Fitting a nanobody to a beta-hydroxyacyl-ACP dehydratase

How can a binder cover a surface where oily side chains lie among charged groups and exposed backbone? Burying the oily parts is favorable, but polar groups that lose their water need new partners. That is the problem at this largely helix-and-loop site on a beta-hydroxyacyl-ACP dehydratase from Planctomycetota.

Target sequence: MASTILFDLSAIDLSQTICDSRCLDEFLPQTGPMRQCDRISWISEDRRNCVGIKVVRPDEFWCEHHIKGRPLFPGVLMIESCAQCASWLFRARFPALGFLGFLRCENASFRGQVVPGDTFVILVNEIEATPRRFISNVQGIVNGKLVFEAKITGMAI

Starting nanobody: EVQLVESGGGLVRAGGSLRLSCAASLRTSDIDPISMGWFRQDPGKEREFVAAIPADDGETSYPDSVKGRFTISKDNARNAVYLQMNNLKPEDTAVYYCAVYALNLSVNRLSSYWGQGTQVTVSS

This is the structural model for those sequences.
């Protein structure tokens, strides 16, 4: 087992934006502080993989209210950030009528700290999808290093 | 530039059928589709999702309100998307819009493209 990164980023231009925050408003119900994905930078030709970007800001709500004096990006928000990006990839192909519920998060590993000023790069590999549910492997990358990974299941209710 | 034109709407009695068509313009080489679909809107209400078909080989999707009655399909050779509507009910009365979500390759941005709409009226 050699690779721990879902797919090769070397050919992907992370500075590109195919779907900015306003574009994401058409796909994601989360607004304001609950929006934890700033843009989508890339989608694969087979539509199974995408890269999202979250710039971790010093003025986010959790900076003073999670652990005072130690503004660490909360692990649960790493999960949420990845889930929003995975939901985008799903909804771009399978528009859901109603609410897209977070059914399962498996094998979550927090491998590094993320602080204000970091760019949290979100990798999504959709393992399977039907019109009502998806299963995706997700990873968070900061400065080229894996800081978070999990498997997420979403379901249209 | 992609332009979508719907046709096939009209007046039909409850229980009847209609087939809607959506044709894209000839110069579609500037886009890379992700999905195509149909939406509808009653006067005074929000636009409602009706059917979607992924540009790849993915499954079609429908809300429960039309599942089993409506079928979306595509013809890649003709750059066309269709909606077969069977067993129509008065509550299906709406303006039906064709939509395409695609990467606009000229600017490398996801864009949505919409038709002008076609009226479907179902009388009791």
């Amino acid at each position: 087992m050699a690779s721990t990164i879902l797919f090769d980023l070397s050919a992907i231009d992370l500075s590109q934006t195919i779907c900015d925050s306003r574009c994401l408003d058409e796909f994601l119900p989360q607004t304001g502080p609950m929006r934890q994905c700033d843009r989508i930078s890339w989608i694969s030709e087979d539509r199974r993989n995408c890269v999202g970007i979250k710039v971790v800001r010093p003025d986010e709500f959790w900076c003073e209210h999670h652990i005072k004096g130690r503004p660490l990006f909360p692990g649960v928000l790493m999960i949420e950030s990845c889930a929003q990006c995975a939901s985008w990839l799903f909804r771009a192909r399978f528009p859901a009528l109603g609410f897209l519920g977070f059914l399962r998060c498996e094998n979550a590993s927090f491998r590094g700290q993320v602080v204000p000023g970091d760019t949290f790069v979100i990798l999504v590999n959709e393992i399977e999808a039907t019109p009502r549910r998806f299963i995706s492997n997700v990873q968070g990358i900061v400065n080229g290093k894996l800081v978070f990974e999990a498997k997420i299941t979403g379901m249209a209710i | 530039e992609v332009q979508l034109v719907e046709s096939g709407g009209g007046l039909v009695r409850a229980g009847g059928s209609l087939r809607l068509s959506c044709a894209a313009s000839l110069r579609t080489s500037d886009i890379d589709p992700i999905s195509m679909g149909w939406f509808r809107q009653d006067p005074g209400k929000e636009r409602e999702f009706v059917a979607a078909i992924p540009a790849d080989d993915g499954e079609t999707s429908y809300p429960d309100s039309v599942k089993g009655r409506f079928t979306i399909s595509k013809d890649n050779a003709r750059n066309a998307v269709y909606l077969q509507m069977n067993n129509l009910k008065p509550e299906d009365t709406a303006v039906y819009y064709c939509a395409v979500y695609a990467l606009n390759l000229s600017v490398n941005r996801l864009s949505s493209y919409w038709g002008q709409g076609t009226q479907v009226t179902v009388s009791s």

All structures and binding effects here are computed rather than measured. Numbering runs sequentially along each chain, not by an antibody scheme. Each step makes swaps in the binder and is compared with the best design so far, initially the starting nanobody.

1. Does T60V+Y101R+L103D+N108L help, hurt or make no difference? In CDR3, L103 rests against target I18, N108 hydrogen-bonds to target Q16, and Y101 grazes target F27. T60 in CDR2 brushes target P131. Result: It hurts predicted binding badly. No reliable pose emerges. A charge beside nonpolar I18 may be costly, but the four swaps cannot be separated.

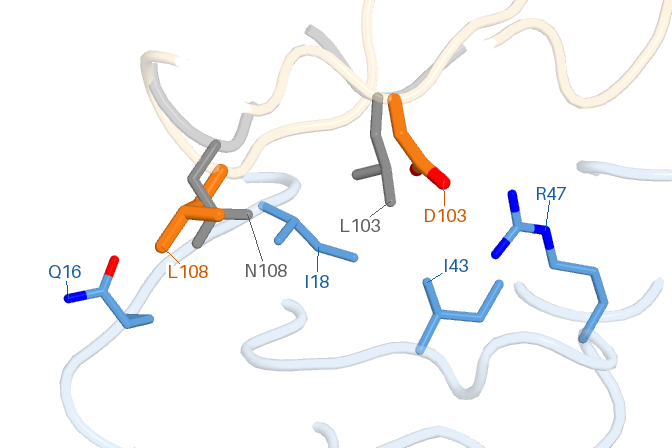
L103D+N108L laid onto the earlier pose, with old side chains gray, new ones orange, and target Q16, I18, I43 and R47 blue. In every panel, a dashed line is a polar contact in that particular model; some don't hold up in repeat predictions, and the text doesn't count them.

2. Can I order D56H+Y101F+R109P+L110D without risking binding? In CDR3, L110 contacts target C23 and F27 and shares a backbone hydrogen bond with I18, while binder R109 bonds to the target T17 backbone. Binder D56 and Y101 make only glancing contacts. Result: No, binding is predicted to drop sharply. The model cannot place this variant confidently. Burying aspartate among nonpolar groups is one possible cause.

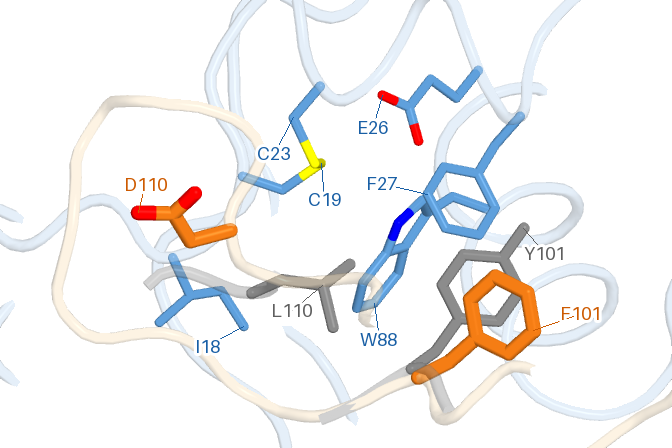
Y101F+L110D laid onto the earlier pose, near target I18, C23, F27 and W88.

3. In the model, does D56Q+L110W tighten or loosen the complex? D56 in CDR2 skims target D46, R47 and R93, and binder L110 lies against target C23 and F27. Result: It loosens the modelled complex greatly. There is no dependable pose. Tryptophan may be too bulky here, though losing the negative charge at 56 could also matter.

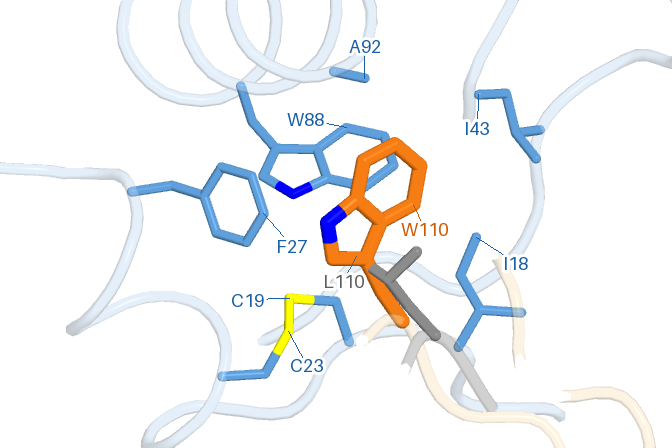
L110W among target I18, C23, F27 and W88.

4. Does P33L+P54Y+E59D+R109K help, hurt or make no difference? P33 in CDR1 makes a backbone hydrogen bond to target R47. In CDR2, P54 meets target F94 and E59 meets target P131. Binder R109 bonds to target T17. Result: It hurts predicted binding severely. The pose becomes uncertain. Replacing two prolines may disturb the loop shapes they support.

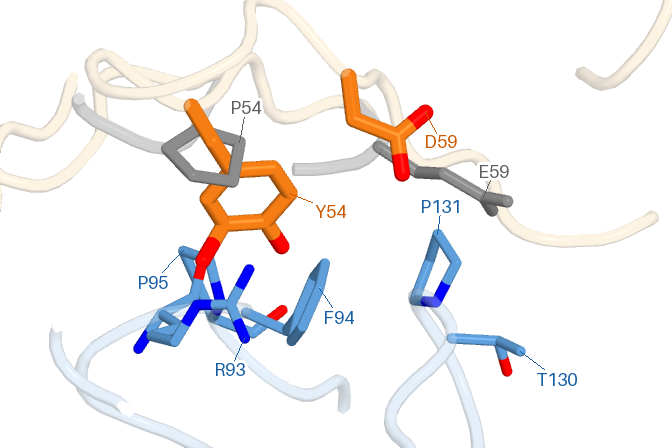
P54Y+E59D beside target F94, P95 and P131.

5. Can I order P54G+S61G+R109P+S112R without risking binding? Binder P54, S61 and R109 contact target F94, P131 and T17 respectively, and S112 in CDR3 just reaches target E26. Result: No, expect a steep drop. No convincing pose is found. Glycines could slacken CDR2, and proline cannot donate a hydrogen bond, but neither effect is isolated.

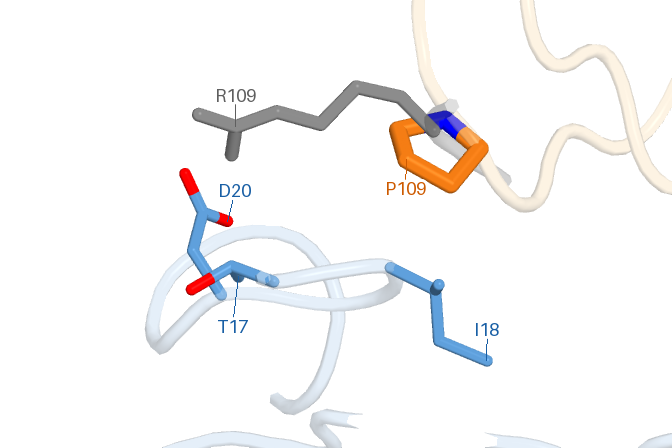
R109P beside target T17, I18 and D20.

6. In the model, does S35A+L103I tighten or loosen the complex? S35 in CDR1 hydrogen-bonds to the target A92 backbone and leans on R93. Binder L103 touches target I18. Result: It tightens the modelled complex, and both swaps carry forward. A35 keeps the R93 contact without the hydrogen bond, while I103 only brushes target I43. These sparser contacts do not explain the gain, and neither swap can take sole credit.

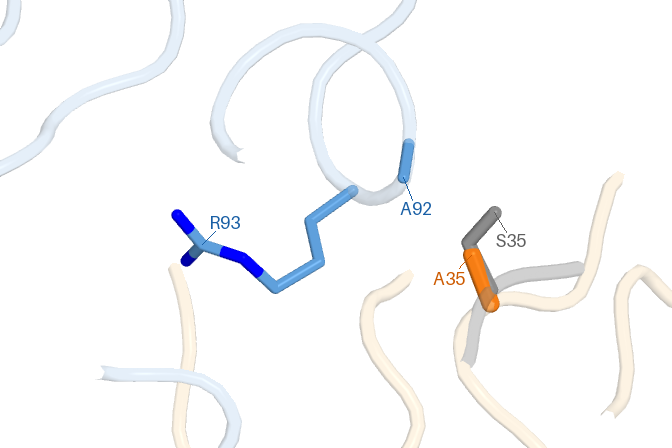
S35A beside target A92 and R93.

7. Does N108M help, hurt or make no difference? The CDR3 asparagine hydrogen-bonds to target Q16. Result: It hurts predicted binding badly. The binder has no trustworthy pose. Methionine cannot reproduce an amide's hydrogen bonding, so this version of the interface may depend on the link to Q16.

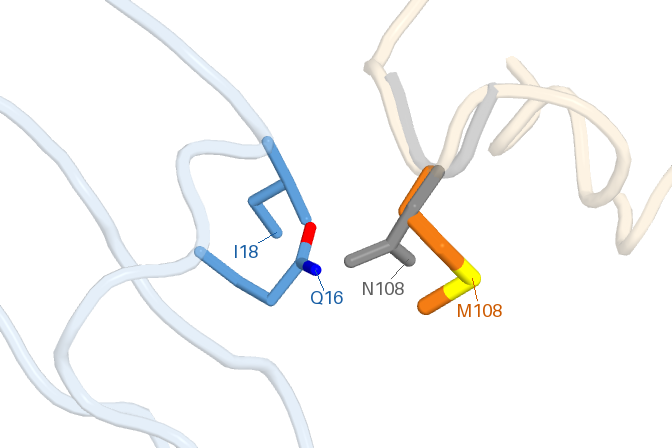
N108M near target Q16 and I18.

8. Can I order L110F without risking binding? Binder L110 touches target C23 and F27, with its backbone bonded to that of I18. Result: Yes, binding is predicted to improve, and L110F joins the best design so far. F110 keeps the backbone bond and nestles among target I18, C19, C23, F27, W88 and A92. Binder A35, Y101 and I103 gain packing against target P95, A92 and I43 respectively, although N108 loses its bond to target Q16. The larger, flat ring probably fills this hydrophobic pocket more completely than leucine.

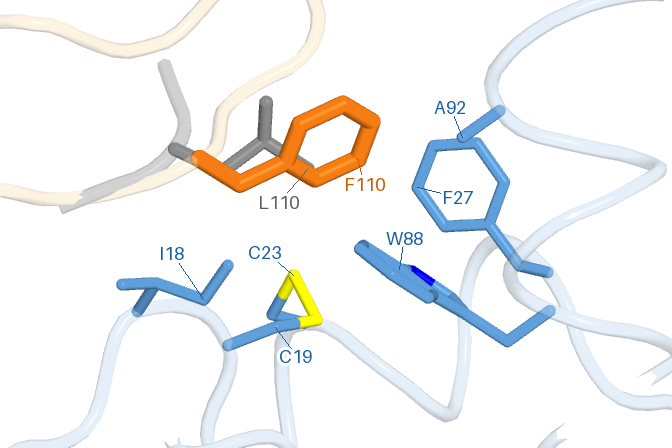
L110F among target I18, C19, C23, F27, W88 and A92.

9. In the model, does A35S+L105G+V107P+F110L tighten or loosen the complex? Binder A35 touches target R93 and P95, and F110 occupies the pocket. L105 and V107 in CDR3 have no lasting target contact. Result: It loosens the modelled complex greatly. No clear pose remains. Undoing L110F probably contributes, and glycine and proline may reshape the loop even from outside the interface.

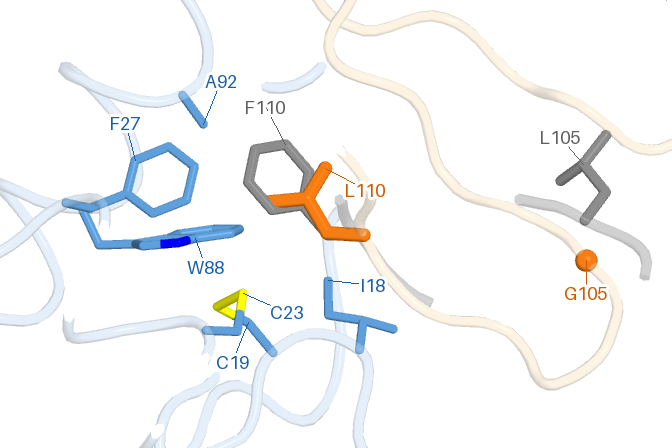
F110L+L105G, with target I18, C23, F27 and W88.

10. Does D32Q+A35E+P54E+F110W help, hurt or make no difference? D32 in CDR1 forms a salt bridge with target R47. Binder A35 contacts target R93 and P95, P54 now only grazes target R93 and F94, and F110 sits in the pocket. Result: It hurts predicted binding severely. The placement is unreliable. A lost charge pair, new acids near nonpolar residues and an overfilled pocket are all plausible causes.

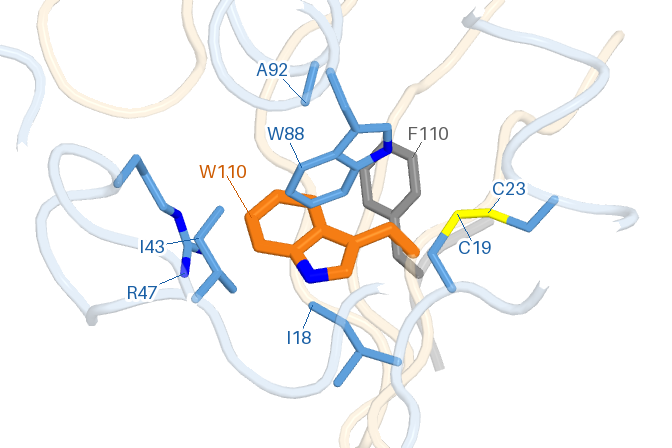
F110W laid onto the earlier pose, near target I18, C23, I43 and W88.

11. Can I order Y101E without risking binding? The CDR3 tyrosine lies against target F27, A92 and P95. Result: No, predicted binding falls steeply. E101 retains only the F27 contact. Binder F49 also loses target A96, although binder D32 gains a backbone hydrogen bond to target R47. A carboxylate probably pays too much to shed its water beside this nonpolar patch.

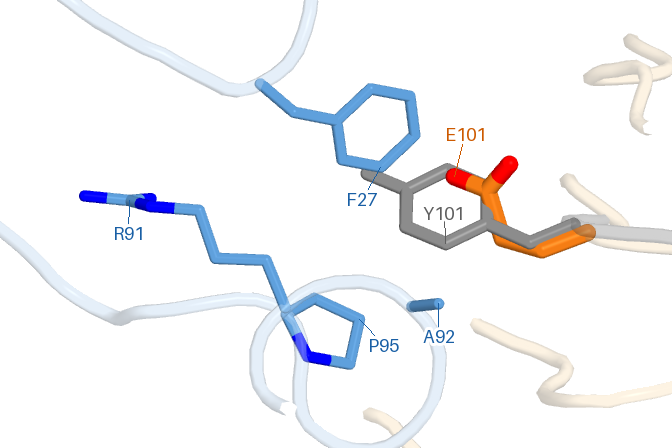
Y101E beside target F27, R91, A92 and P95.

12. In the model, does F110H tighten or loosen the complex? Binder F110 contacts the pocket lining, including target I18, F27 and W88. Result: It loosens the modelled complex greatly. No reliable pose is found. Histidine is aromatic but smaller and more polar, which suggests that the pocket needs nonpolar bulk and that a ring alone is not enough.

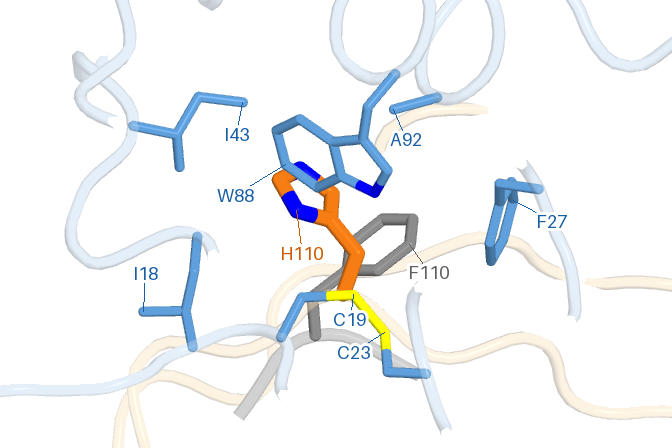
F110H laid onto the earlier pose, among target I18, C23, F27 and W88.

13. Does D56E+R109F help, hurt or make no difference? Binder D56 now forms a salt bridge with target R48. Binder R109 bonds to the target T17 backbone and lies along T17 and I18. Result: It hurts predicted binding, though not drastically. E56 merely skims target E45 and R47. F109 spreads over target T17, I18, C19, D20 and C23 without the hydrogen bond. Binder N108 regains its bond to target Q16, while F110 loses target C19. The added packing apparently fails to repay the polar links lost at 56 and 109.

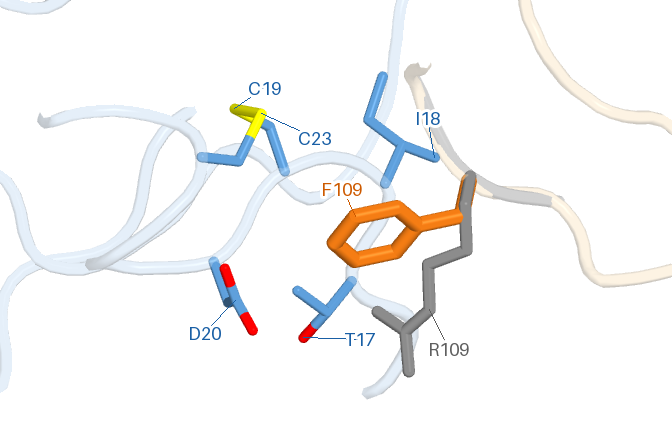
R109F beside target T17, I18, C19, D20 and C23.

14. Can I order A55H+T60S+Y101N+N108M without risking binding? In CDR2, A55 has no persistent contact and T60 brushes target P131. Binder Y101 covers target F27, A92 and P95, while N108 only grazes target Q16, T17 and I18. Result: Yes, binding is predicted to improve, and all four swaps carry forward. N101 keeps the F27 contact and hydrogen-bonds to the A92 backbone, while contacts at the other swapped positions are unchanged. Binder D57 gains a backbone hydrogen bond to target R93, and I103 loses target I43. The neutral amide at 101 may drive the gain, but it is not tested alone. Unlike in step 7, M108 has no Q16 bond to break, which may be why it is tolerated.

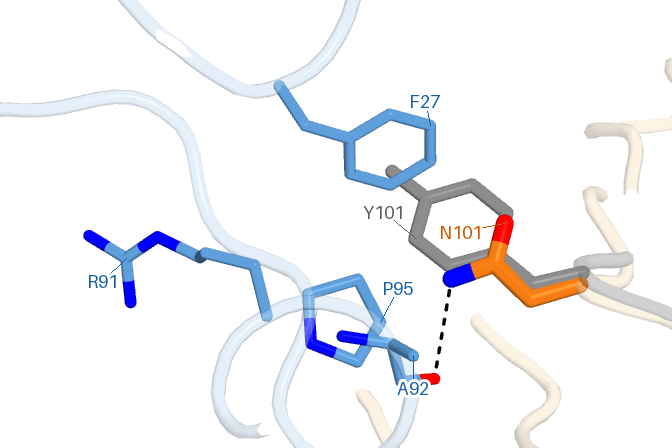
Y101N beside target F27, R91, A92 and P95.

15. In the model, does F110L tighten or loosen the complex? Binder F110 touches target I18, C19, C23, F27, W88 and A92. Result: It loosens the modelled complex greatly. Leucine preserves the backbone bond to I18 but packs only against F27 and W88. The binder's framework residues F39, R47 and F49 all lose target L97, suggesting that a filled pocket helps seat the rest of the nanobody.

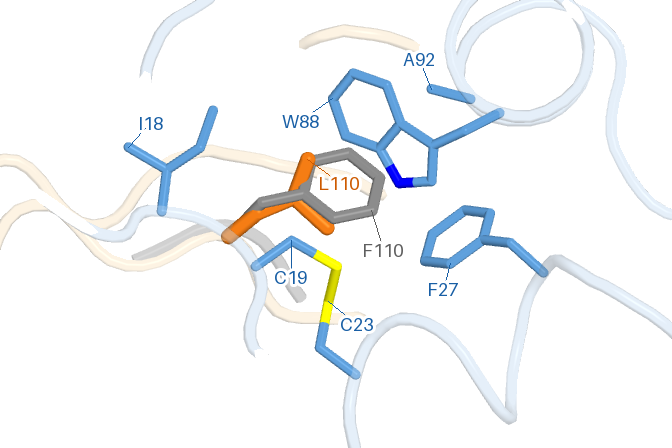
F110L among target I18, C19, C23, F27, W88 and A92.

16. Does A52V+P54S help, hurt or make no difference? In CDR2, A52 rests on target P95 and P54 on target F94. Result: It hurts predicted binding badly. V52 still meets P95, but S54 leaves F94 and only brushes target R93. Binder F39 and N101 gain target A96 and P95 respectively. However, binder F39 and R47 lose target L97, and D57 loses its bond to target R93. Extra bulk at 52 or extra flexibility at 54 may shift the fit.

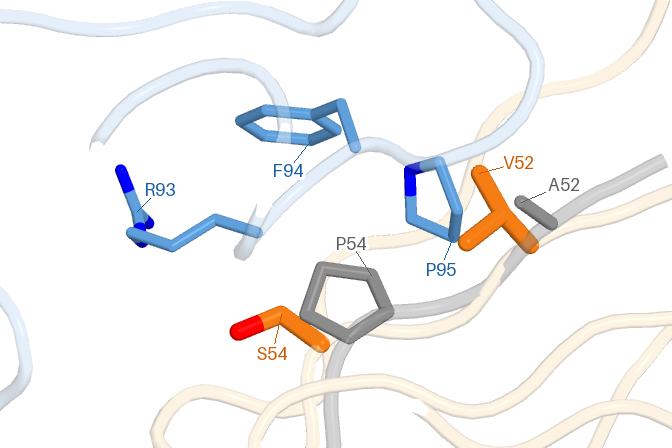
A52V+P54S beside target R93, F94 and P95.

17. Can I order P54W without risking binding? The CDR2 proline sits against target F94. Result: No, a large drop is predicted. W54 touches target R93 and F94, and binder F39 gains target P95. Yet binder R47 and F49 lose target L97 and A96 respectively, and D57 loses its bond to target R93. Compact, rigid proline probably supports a loop shape that tryptophan disrupts.

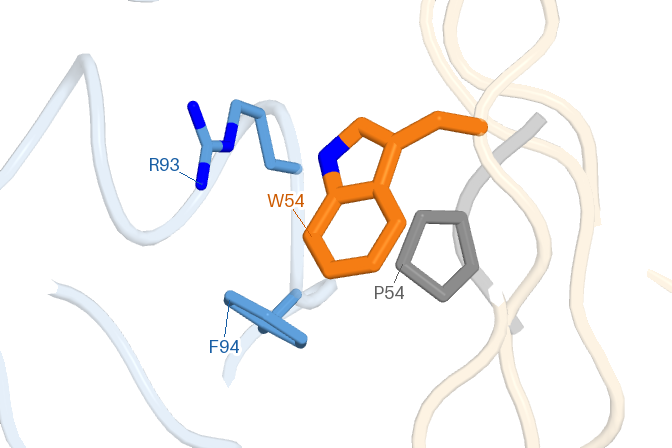
P54W beside target R93 and F94.

The best design overall comes from step 14. It carries S35A+A55H+T60S+Y101N+L103I+N108M+L110F, has a confidently modelled interface, and is predicted to bind far better than the start.

Final sequence: EVQLVESGGGLVRAGGSLRLSCAASLRTSDIDPIAMGWFRQDPGKEREFVAAIPHDDGESSYPDSVKGRFTISKDNARNAVYLQMNNLKPEDTAVYYCAVNAINLSVMRFSSYWGQGTQVTVSS

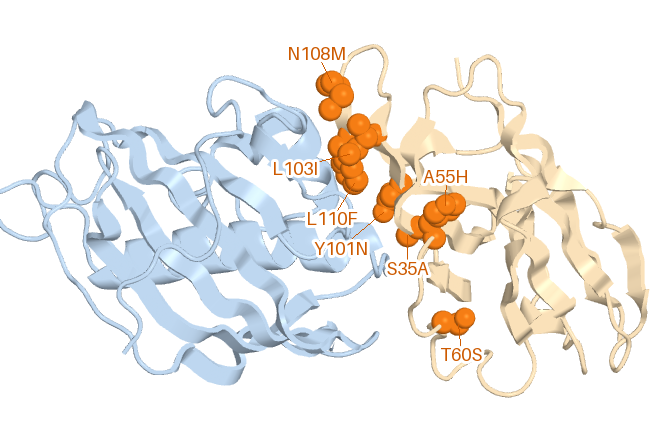
The final complex, with the target pale blue, the binder pale orange, and side chains that differ from the start as orange spheres.

What does this target want from a binder? The predictions most clearly favor phenylalanine at binder position 110, filling the pocket around target F27 and W88 while its backbone bonds to I18. Nearby, they favor arginine at 109 and an uncharged residue at 101, where asparagine can bond to the target A92 backbone.

Along the target stretch from R93 to L97, the favored design places small alanines at 35 and 52, proline at 54, and framework F39, R47 and F49. Binder D32 and D56 form salt bridges with target R47 and R93, backed by backbone hydrogen bonds from binder P33 and D57. Binder I34 packs against both arginines, and E59 and S61 cover target P131.

The predictions argue against leucine or histidine at 110, glutamate at 101 and tryptophan at 54, and against replacing N108 while it bonds to target Q16. Tryptophan or aspartate at 110 and the other replacements tried for P54 also fare poorly, though they are tested only alongside other swaps. Extra contacts at one position appear worthwhile only when most of the surrounding interface stays in place.